# An antibody Fv against a DUF6950 protein, swap by swap

The surface this antibody Fv covers belongs to a DUF6950 domain-containing protein from Betaproteobacteria. It includes helices bearing both hydrophobic and charged side chains, neighbouring loops, and a pair of aromatic residues on a strand.

Target sequence: MKLHDYITGHLGRPFEWGKHDCVLFAVGWLEQTTGRDFLGPYKPWGSAIEAARKVAKAGGLDLLFDQQLAPINPHRAVDGDLAIIRGTAYLFSGAHVVSVGEEGLVFKDRLEAAYAWSHQIQKEEA

Starting Fv: VH: QVQLVQSGAEVKKPGSSVKVSCKASGGNFRNYVTHWVRQAPGQGLEWMGGISPRLGTADYNQRFKGRVTITADESTSTAYMELSSLRSEDTAVYYCARILEMKDDTELRDYWGQGTLVTVSS VL: DIVMTQTPLSLSVTPGQPASISCRSSQSLQGSLASSNLHWYLQKPGQSPQLLIYFISSRASGVPDRFSGSGSGTDFTLKISRVEAEDVGVYYCMQGDNFTLTFGQGTKLEIK

Computed backbone of the complex, before any changes:
């Protein structure tokens, strides 16, 4: 599935922690493209607080993804690559990065991303 | 267990630079950001920036406008904060910290250095 | 950028009485992990800051149950059900995670 189809398939999905949220939106795309289980024992969750605790137990979103994906320069990121901005996961899409929030998709200028990982280049599993 | 030990107090003249070190023992230096937070006399806490040793990248509070450089040396588990073009209002206690680090599989903890007093006077 | 605003900036409390400190963020972060990343610190005289409450309402290890945190959206509260002499110091709320920290101005708590 291409990134555009993934994003459009999530238009109109209601936000719900543990089913359709900012972490699961990014992870859902990455699991589809890589075949890897990024969350492992840290899912499921039923609230923002439970999600935050489980992400912190994993060492933060940056560590969670850095263990499995190659870091890249954000301005060289391509569509479908991962960004993290203020503890929230986003996917690069053209001039933006995209995630989900309570009122639908959330877009930011891609230049706001200080950290990025490739969805195409994987690290060895530990 | 986990300790962050900072370099000693410094007295500096306006216009000069200071470099404060923060040596970690215990914990996971590579996987957690080392933050720098300062506190001027009688004032609140102010975040200056932090570095991720794993990613090799630092992030900064824009209020310092490029006067701060934060680095890390994994071989010594030591983070550094250098503040240049010092002014008298830079007189403060400077802390390093690791925030919400997982201890065991059950607990989140902070680790703070003891603080380093930097005095900027003519 | 997010600004965290504390009220009051100073509190003088008779021992055994309750205290309440408010923290307001300049932006609502509902629907993201950032909405849970609100923490409370106590800095006792002459000491480094210490974590009291993390993720809005979770007490750090060793923190007495007279301390509680609550809130959502933009409005957060730290409560002390019965102030004791050892509670003197400056209380800070902090919004942040692994990358960016934002502190409130602090609230000085004194014993009357």
């Amino acid at each position: 599935m291409k990134l555009h189809d993934y994003i459009t398939g999530h238009l109109g999905r209601p936000f719900e922690w543990g089913k359709h949220d900012c972490v699961l939106f990014a992870v859902g795309w990455l699991e589809q493209t890589t075949g890897r289980d990024f969350l492992g024992p840290y899912k499921p969750w039923g609230s923002a607080i439970e999600a935050a605790r489980k992400v912190a137990k994993a060492g933060g979103l940056d560590l969670l993804f850095d263990q499995q994906l190659a870091p890249i320069n954000p301005h060289r990121a391509v569509d479908g690559d991962l960004a993290i901005i203020r503890g929230t996961a986003y996917l690069f899409s053209g001039a933006h990065v995209v995630s989900v929030g309570e009122e639908g998709l959330v877009f930011k200028d891609r230049l706001e991303a200080a950290y990025a990982w490739s969805h195409q280049i994987q690290k060895e599993e530990a | 267990q986990v300790q962050l030990v900072q370099s000693g107090a410094e007295v500096k003249k306006p216009g000069s630079s200071v470099k404060v070190s923060c040596k970690a023992s215990g914990g996971n230096f590579r996987n957690y950001v080392t933050h720098w937070v300062r506190q001027a006399p009688g004032q609140g806490l102010e975040w200056m920036g932090g570095i991720s040793p794993r990613l090799g990248t630092a992030d900064y509070n824009q209020r310092f406008k490029g006067r701060v450089t934060i680095t890390a040396d994994e071989s010594t588990s030591t983070a550094y904060m250098e503040l240049s073009s010092l002014r008298s209002e830079d007189t403060a206690v400077y802390y390093c910290a690791r925030i919400l680090e997982m201890k065991d599989d059950t607990e989140l903890r902070d680790y703070w250095g003891q603080g380093t007093l930097v005095t900027v006077s003519s | 950028d997010i600004v965290m605003t504390q009220t009051p900036l100073s509190l003088s409390v008779t021992p055994g009485q309750p205290a309440s400190i408010s923290c307001r963020s300049s932006q609502s972060l509902q629907g993201s992990l950032a909405s849970s990343n609100l923490h409370w610190y106590l800095q006792k005289p002459g000491q480094s800051p210490q974590l009291l409450i993390y993720f809005i309402s979770s007490r750090a290890s060793g923190v007495p149950d007279r301390f509680s945190g609550s809130g959502s959206g933009t409005d957060f509260t730290l409560k002390i059900s019965r102030v004791e002499a050892e509670d003197v110091g400056v209380y800070y709320c902090m919004q942040g995670d692994n990358f960016t920290l934002t502190f409130g101005q602090g609230t000085k708590l004194e014993i009357k």

Every structure and outcome here comes from a computer prediction, and none has been measured. Numbering is sequential along each chain and follows no antibody scheme. Binder residues are marked heavy-chain or light-chain, and each step starts from the running best.

## 1. Light-chain N98D

Light-chain N98, in CDR-L3, hydrogen-bonds to target D62. If the starting design acquires N98D, which way would binding move?

Probably nowhere: the prediction stays flat, and the swap is dropped. The aspartate contacts target R86 and hydrogen-bonds to the backbone of R86 and G87, while light-chain Q95 loses its bond to R86. Gains and losses may cancel.

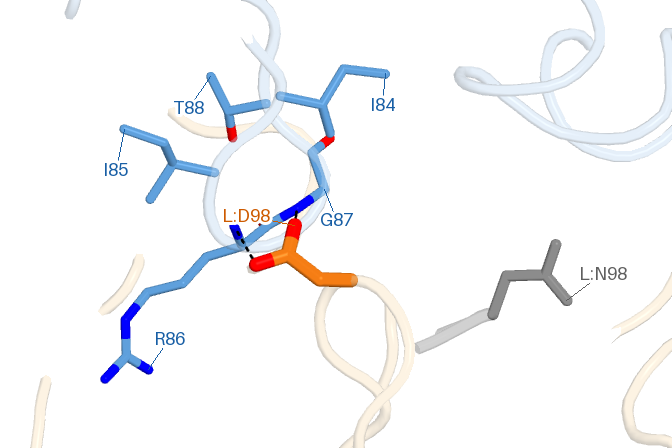
Light-chain N98D beside target I84 through T88, with the old binder laid onto the new pose, the old side chain gray, the new one orange and target residues blue. Throughout, dashed lines are the polar contacts of just the one model drawn; the text goes by what most predictions agree on, which may be fewer bonds.

## 2. Heavy-chain T106D

Heavy-chain T106, in CDR-H3, has no consistent target contact. How does T106D look for binding?

Promising: predicted binding improves, and this becomes the running best. The aspartate forms a salt bridge with target K57, so the gain likely comes from pairing opposite charges.

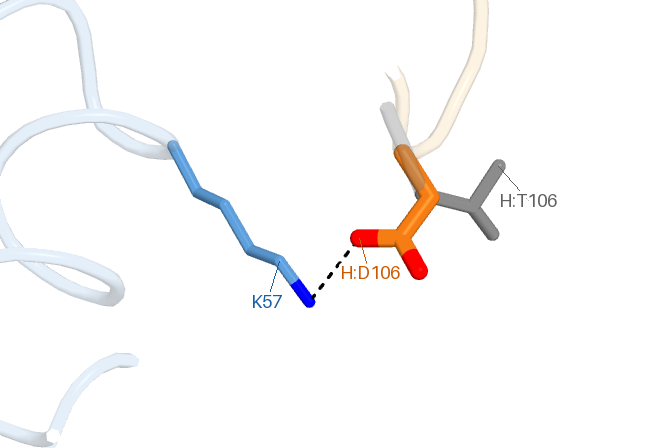
Heavy-chain T106D with target K57.

## 3. Heavy-chain L100G

Heavy-chain L100, also in CDR-H3, has no regular partner on the target. Would an L100G variant lose grip?

No, its grip is predicted to tighten, and the swap is kept. Glycine finds no partner either, but other contacts shift. Heavy-chain M102 replaces heavy-chain L108 against target A56, heavy-chain D106 gains a backbone hydrogen bond with target R53, and light-chain D97 replaces light-chain F99 against target G87. Glycine's flexibility may let the loop settle better.

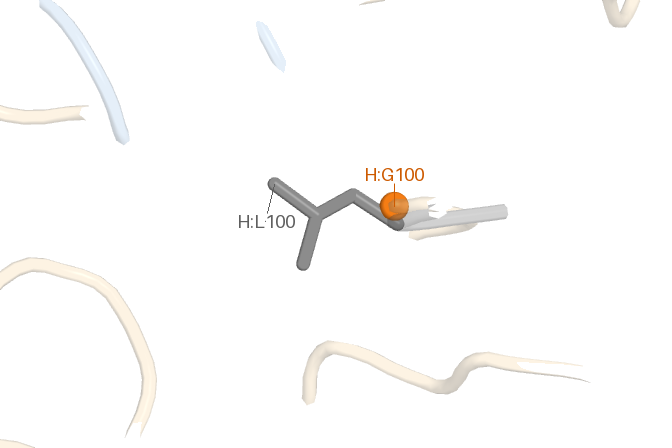
Heavy-chain L100G, with no target residue near enough to draw.

## 4. Heavy-chain N31Y/light-chain L33F

Heavy-chain N31, in CDR-H1, rests on target L63. Light-chain L33, in CDR-L1, sits in a hydrophobic pocket of target W17, V23, A51, A52, V55 and L61. With N31Y/L33F, which way would binding move?

Downward, the prediction says, so neither swap is kept. The tyrosine still meets L63, while the phenylalanine trades target L61 for G87. The ring may fit the pocket poorly, but this step cannot separate the swaps.

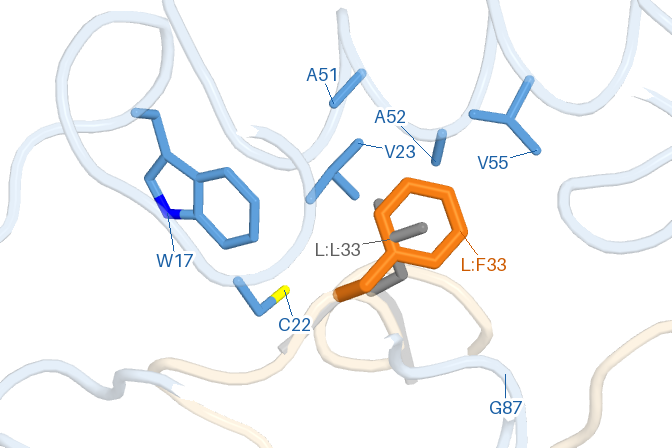
Light-chain L33F among target W17, V23, A51, A52, V55 and G87.

## 5. Light-chain S32L

Light-chain S32, in CDR-L1, lies against target T88. How does S32L look?

Unremarkable, with predicted binding about the same and the running best unchanged. Leucine also meets T88, while light-chain L33 loses touch with target W17. The extra hydrophobic bulk seems to buy nothing.

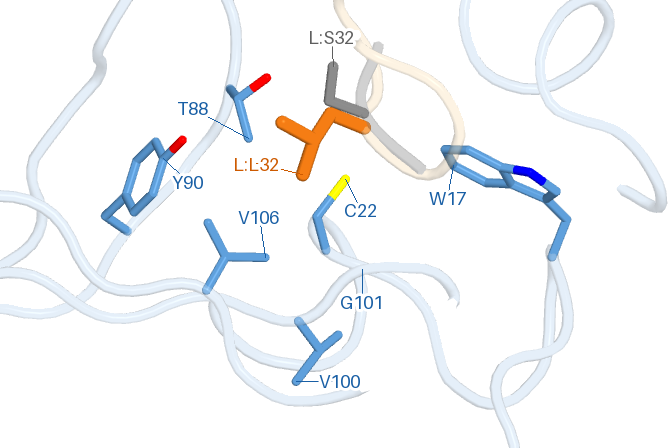
Light-chain S32L near target W17, C22, T88 and V100.

## 6. Light-chain L33T/N98H

Light-chain L33 occupies the hydrophobic pocket, and light-chain N98 hydrogen-bonds to target D62 and the backbone of G59. Would an L33T/N98H variant lose grip?

Yes, its predicted grip loosens greatly, and the pair is dropped. The model cannot place this variant reliably, so its contacts are unknown. Small, polar threonine plausibly underfills the pocket, though histidine may share the blame.

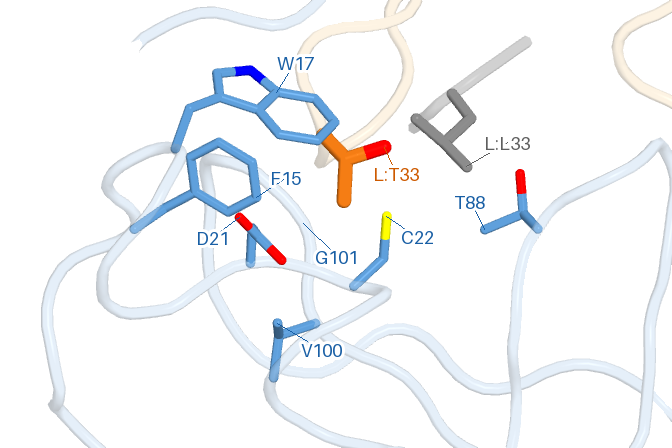
Light-chain L33T laid onto the earlier design's pose, near target F15, W17, C22 and T88.

## 7. Light-chain L33F

The leucine at light-chain 33 reaches target L61 as well as the rest of its pocket. If the running best acquires L33F alone, where would binding go?

Downward, by the prediction, so leucine stays. Phenylalanine keeps the other pocket contacts but loses L61, and light-chain S32 gains a hydrogen bond to target T88. Both side chains are hydrophobic, so shape is the likely problem. This swap could account for the decline in step 4.

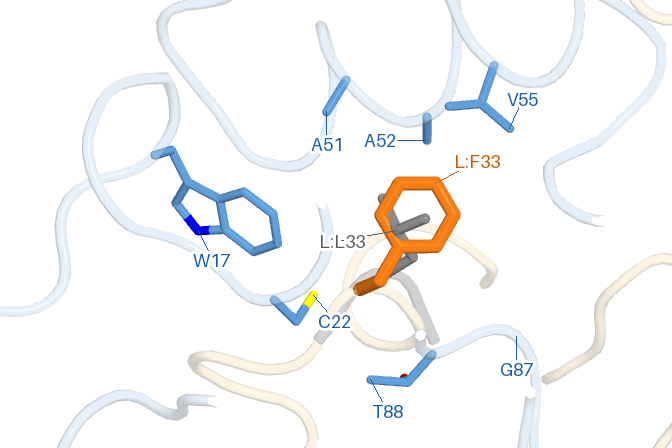
Light-chain L33F with target W17, A51, A52, V55 and T88.

## 8. Heavy-chain L108I

Heavy-chain L108, in CDR-H3, now only grazes target A56. How does L108I look for binding?

Poor: predicted binding deteriorates, and the swap is dropped. Isoleucine grazes A56 too, while light-chain D97 stops packing against target G87. The contacts explain little; branching closer to the backbone may disturb the loop.

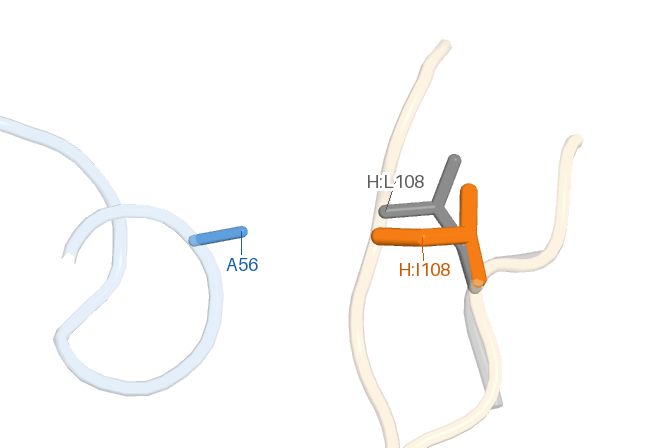
Heavy-chain L108I beside target A56.

## 9. Heavy-chain K103D/light-chain N98D

Heavy-chain K103, in CDR-H3, makes no lasting target contact, while light-chain N98 bonds to target G59 and D62. Would a K103D/N98D variant lose grip?

No, its computed grip tightens, and both swaps join the running best. Heavy-chain D103 brushes target K57, and light-chain D98 sits near the like-charged target D62. Heavy-chain D59 now packs and hydrogen-bonds with target Y115, light-chain L29 meets target R86, and light-chain D97 lets go of target G87.

Turning a positive charge negative near K57 is a plausible cause, since N98D was neutral in step 1. That was a different background, however, so the credit remains unsettled.

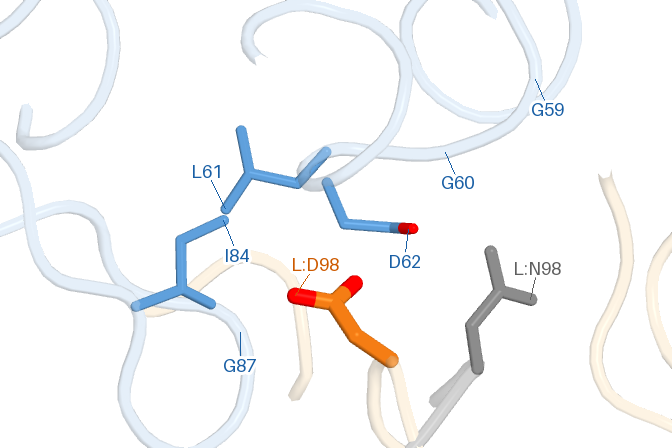
Light-chain N98D near target G59, L61, D62 and G87.

## 10. Light-chain G31N/S36L

In CDR-L1, light-chain G31 skims target F15, W17, C22, V100 and E102. Light-chain S36 hydrogen-bonds to the backbone of target A48 and leans on I49. Which way would G31N/S36L move binding?

Most likely downward, and the running best stands. Asparagine contacts target G101 and E102, bonding to the latter's backbone. Leucine meets target A48, I49 and A52 but gives up serine's hydrogen bond. Among other shifts, light-chain S32 loses its bonds to the backbone of target R86 and G87. Either larger residue may displace the loop.

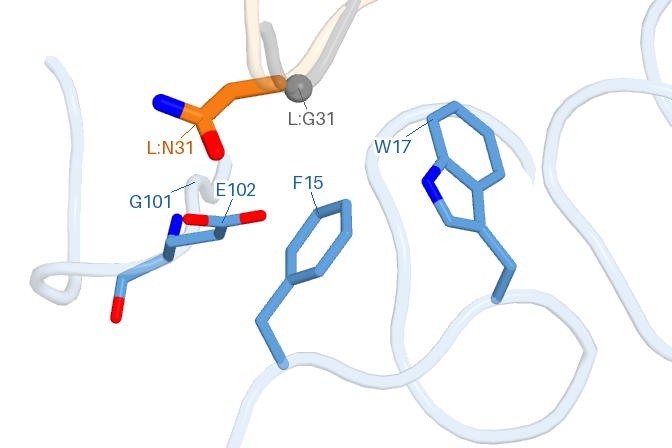
Light-chain G31N with target F15, W17, G101 and E102.

## 11. Light-chain L33F in the current background

Light-chain L33 now touches target W17, V23, A51, V55 and L61, and shares a backbone hydrogen bond with G87. How does L33F look here?

Poor again: modelled binding weakens, and leucine is retained. The ring adds target C22 and W45 and keeps the backbone bond, but once more misses L61. Touching more residues apparently does not make up for the altered fit.

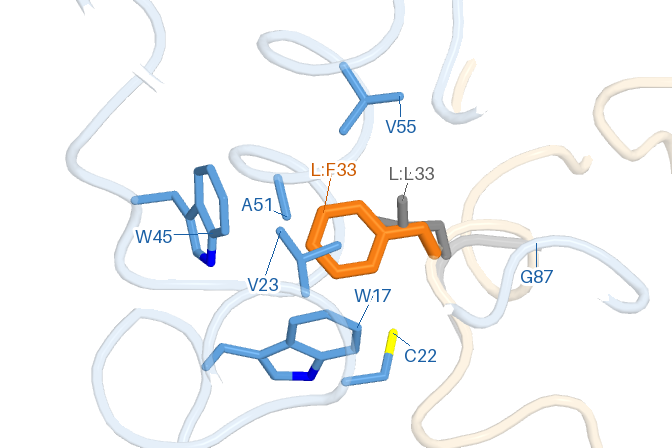
Light-chain L33F among target W17, C22, V23, W45 and V55.

## 12. Heavy-chain N31Y/light-chain F99A

Heavy-chain N31 touches target L63, and light-chain F99, in CDR-L3, lies against target D62 and Y115. Would an N31Y/F99A variant lose grip?

Yes, a large loss is predicted, and both swaps are dropped. Tyrosine keeps L63, but alanine holds nothing consistently. Heavy-chain L55 and D59 also lose their packing against target W117 and Y115, respectively, although contacts appear at target R53 and K57. Removing the phenyl ring is the likelier cause, but neither swap is tested alone.

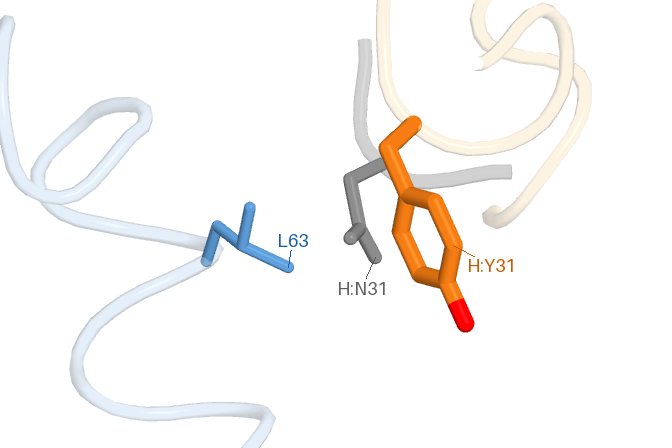
Heavy-chain N31Y beside target L63.

## 13. Light-chain Q27Y

Light-chain Q27, in CDR-L1, only just reaches target R86. If the running best acquires Q27Y, which way would binding move?

Probably nowhere; the prediction is level, and glutamine stays. Tyrosine hydrogen-bonds to R86, and contacts form elsewhere with target K57 and E102, but light-chain L33 loses its backbone bond to target G87. These changes may offset one another.

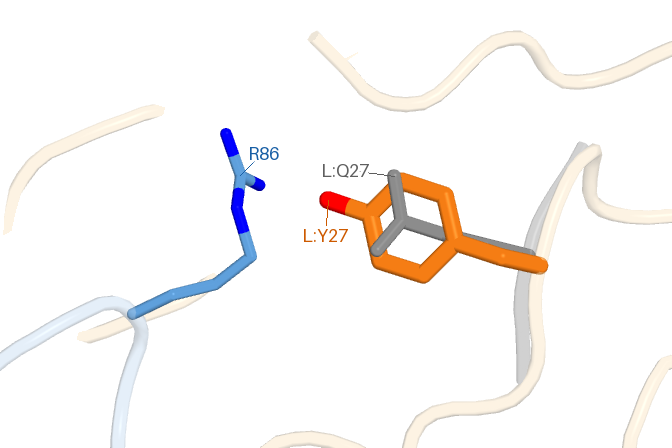
Light-chain Q27Y with target R86.

## 14. Light-chain Q30T

Light-chain Q30, in CDR-L1, makes glancing contact with target E102. How does Q30T look?

Unremarkable: computed binding holds steady, and the swap is not kept. Threonine settles against E102, and heavy-chain D103 gains a backbone hydrogen bond with target K57. Neither appears to add much.

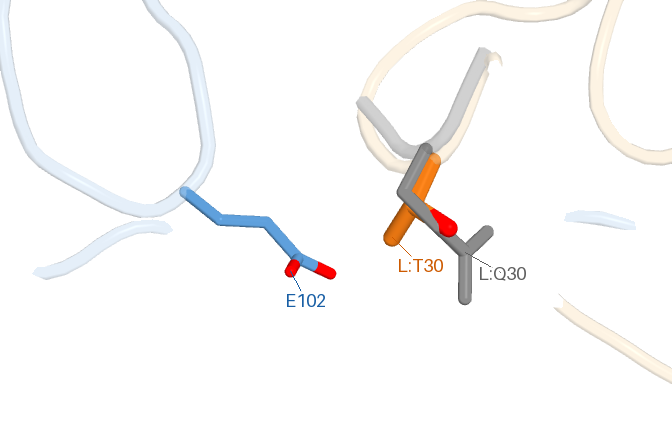
Light-chain Q30T beside target E102.

## 15. Heavy-chain L55N

Heavy-chain L55, in CDR-H2, nestles against target P71, Y115 and W117. Would an L55N variant lose grip?

Yes, its grip is expected to loosen, so leucine stays. Asparagine leaves that patch and merely brushes target D66, while light-chain L29 and S32 lose contacts with the target's R86 and G87 loop. A polar amide is probably a poor substitute for leucine against these rings.

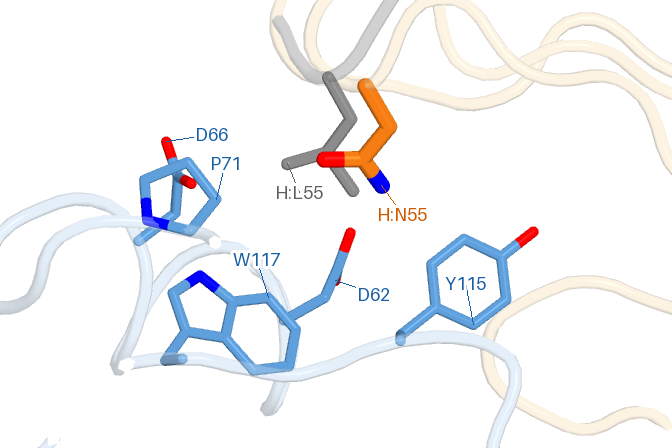
Heavy-chain L55N with target D62, D66, P71, Y115 and W117.

## 16. Heavy-chain I99T

Heavy-chain I99, in CDR-H3, has no stable contact with the target. Where would I99T take binding?

Probably nowhere, as the prediction is flat, and the running best stands. Threonine does not engage the target either, which may explain the tolerance. Elsewhere a bond to target K57 appears, and some contacts with target R86 and G87 lapse.

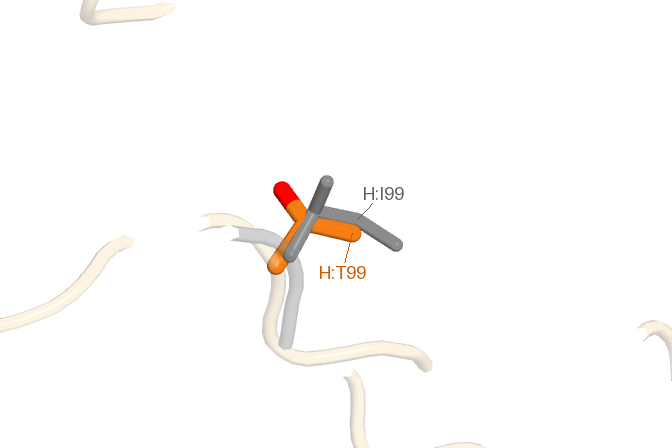
Heavy-chain I99T, with no target residue within drawing range.

## 17. Light-chain S32D/A34Q

In CDR-L1, light-chain S32 hydrogen-bonds to target T88 and the backbone of R86 and G87, while light-chain A34 rests on R86. How does S32D/A34Q look for binding?

Very poor: predicted binding falls sharply, and the pair is dropped. Aspartate keeps T88, but the backbone bonds pass to the glutamine. Light-chain I2 and L29 lose target R86, and heavy-chain D59 no longer packs against target Y115. Aspartate cannot donate a hydrogen bond as serine does, and glutamine may crowd the loop; either or both could be responsible.

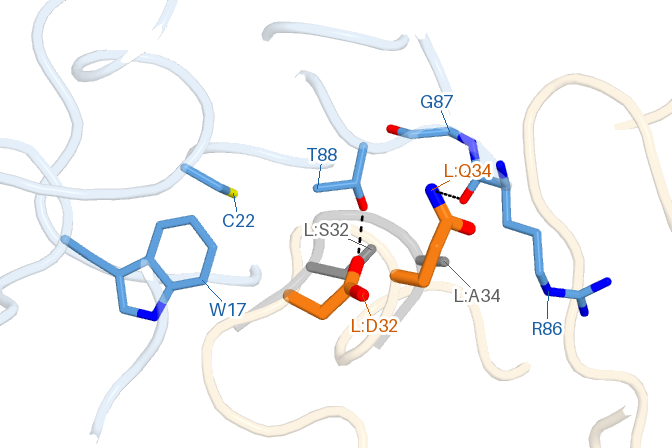
Light-chain S32D/A34Q with target W17, C22, R86, G87 and T88.

## The overall best design

The best design is that of step 9, carrying heavy-chain L100G/K103D/T106D and light-chain N98D. It is predicted to bind far better than the start, and its interface is modelled with confidence.

Final Fv: VH: QVQLVQSGAEVKKPGSSVKVSCKASGGNFRNYVTHWVRQAPGQGLEWMGGISPRLGTADYNQRFKGRVTITADESTSTAYMELSSLRSEDTAVYYCARIGEMDDDDELRDYWGQGTLVTVSS VL: DIVMTQTPLSLSVTPGQPASISCRSSQSLQGSLASSNLHWYLQKPGQSPQLLIYFISSRASGVPDRFSGSGSGTDFTLKISRVEAEDVGVYYCMQGDDFTLTFGQGTKLEIK

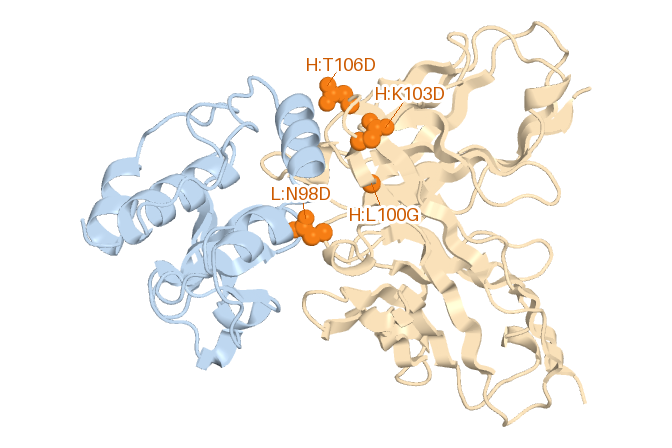
The whole final complex, with the target pale blue, the binder pale orange and side chains that differ from the start as orange spheres.

## What this target wants from a binder

The predictions favor well-fitted hydrophobic anchors. Light-chain 33 prefers leucine to phenylalanine in the pocket of target W17, V23, A51, V55 and L61. Heavy-chain 55 prefers leucine to asparagine against target P71, Y115 and W117. The ring of light-chain F99 beside target Y115 probably matters too, though that evidence comes from a paired swap.

Near target K57, they favor negative charge: aspartate at heavy-chain 106, and possibly at 103. The same loop does better with glycine at heavy-chain 100 and leucine at 108, despite little direct contact. Heavy-chain R54 forms modelled salt bridges with target D62 and D66, but no step tests it.

Finally, they favor keeping light-chain G31, S32, A34 and S36 small. Both paired enlargements there weaken predicted binding, although leucine alone at 32 is tolerated. The changes to avoid are making the anchors polar, putting a ring in the leucine pocket, and crowding CDR-L1 where it meets target R86, G87 and T88.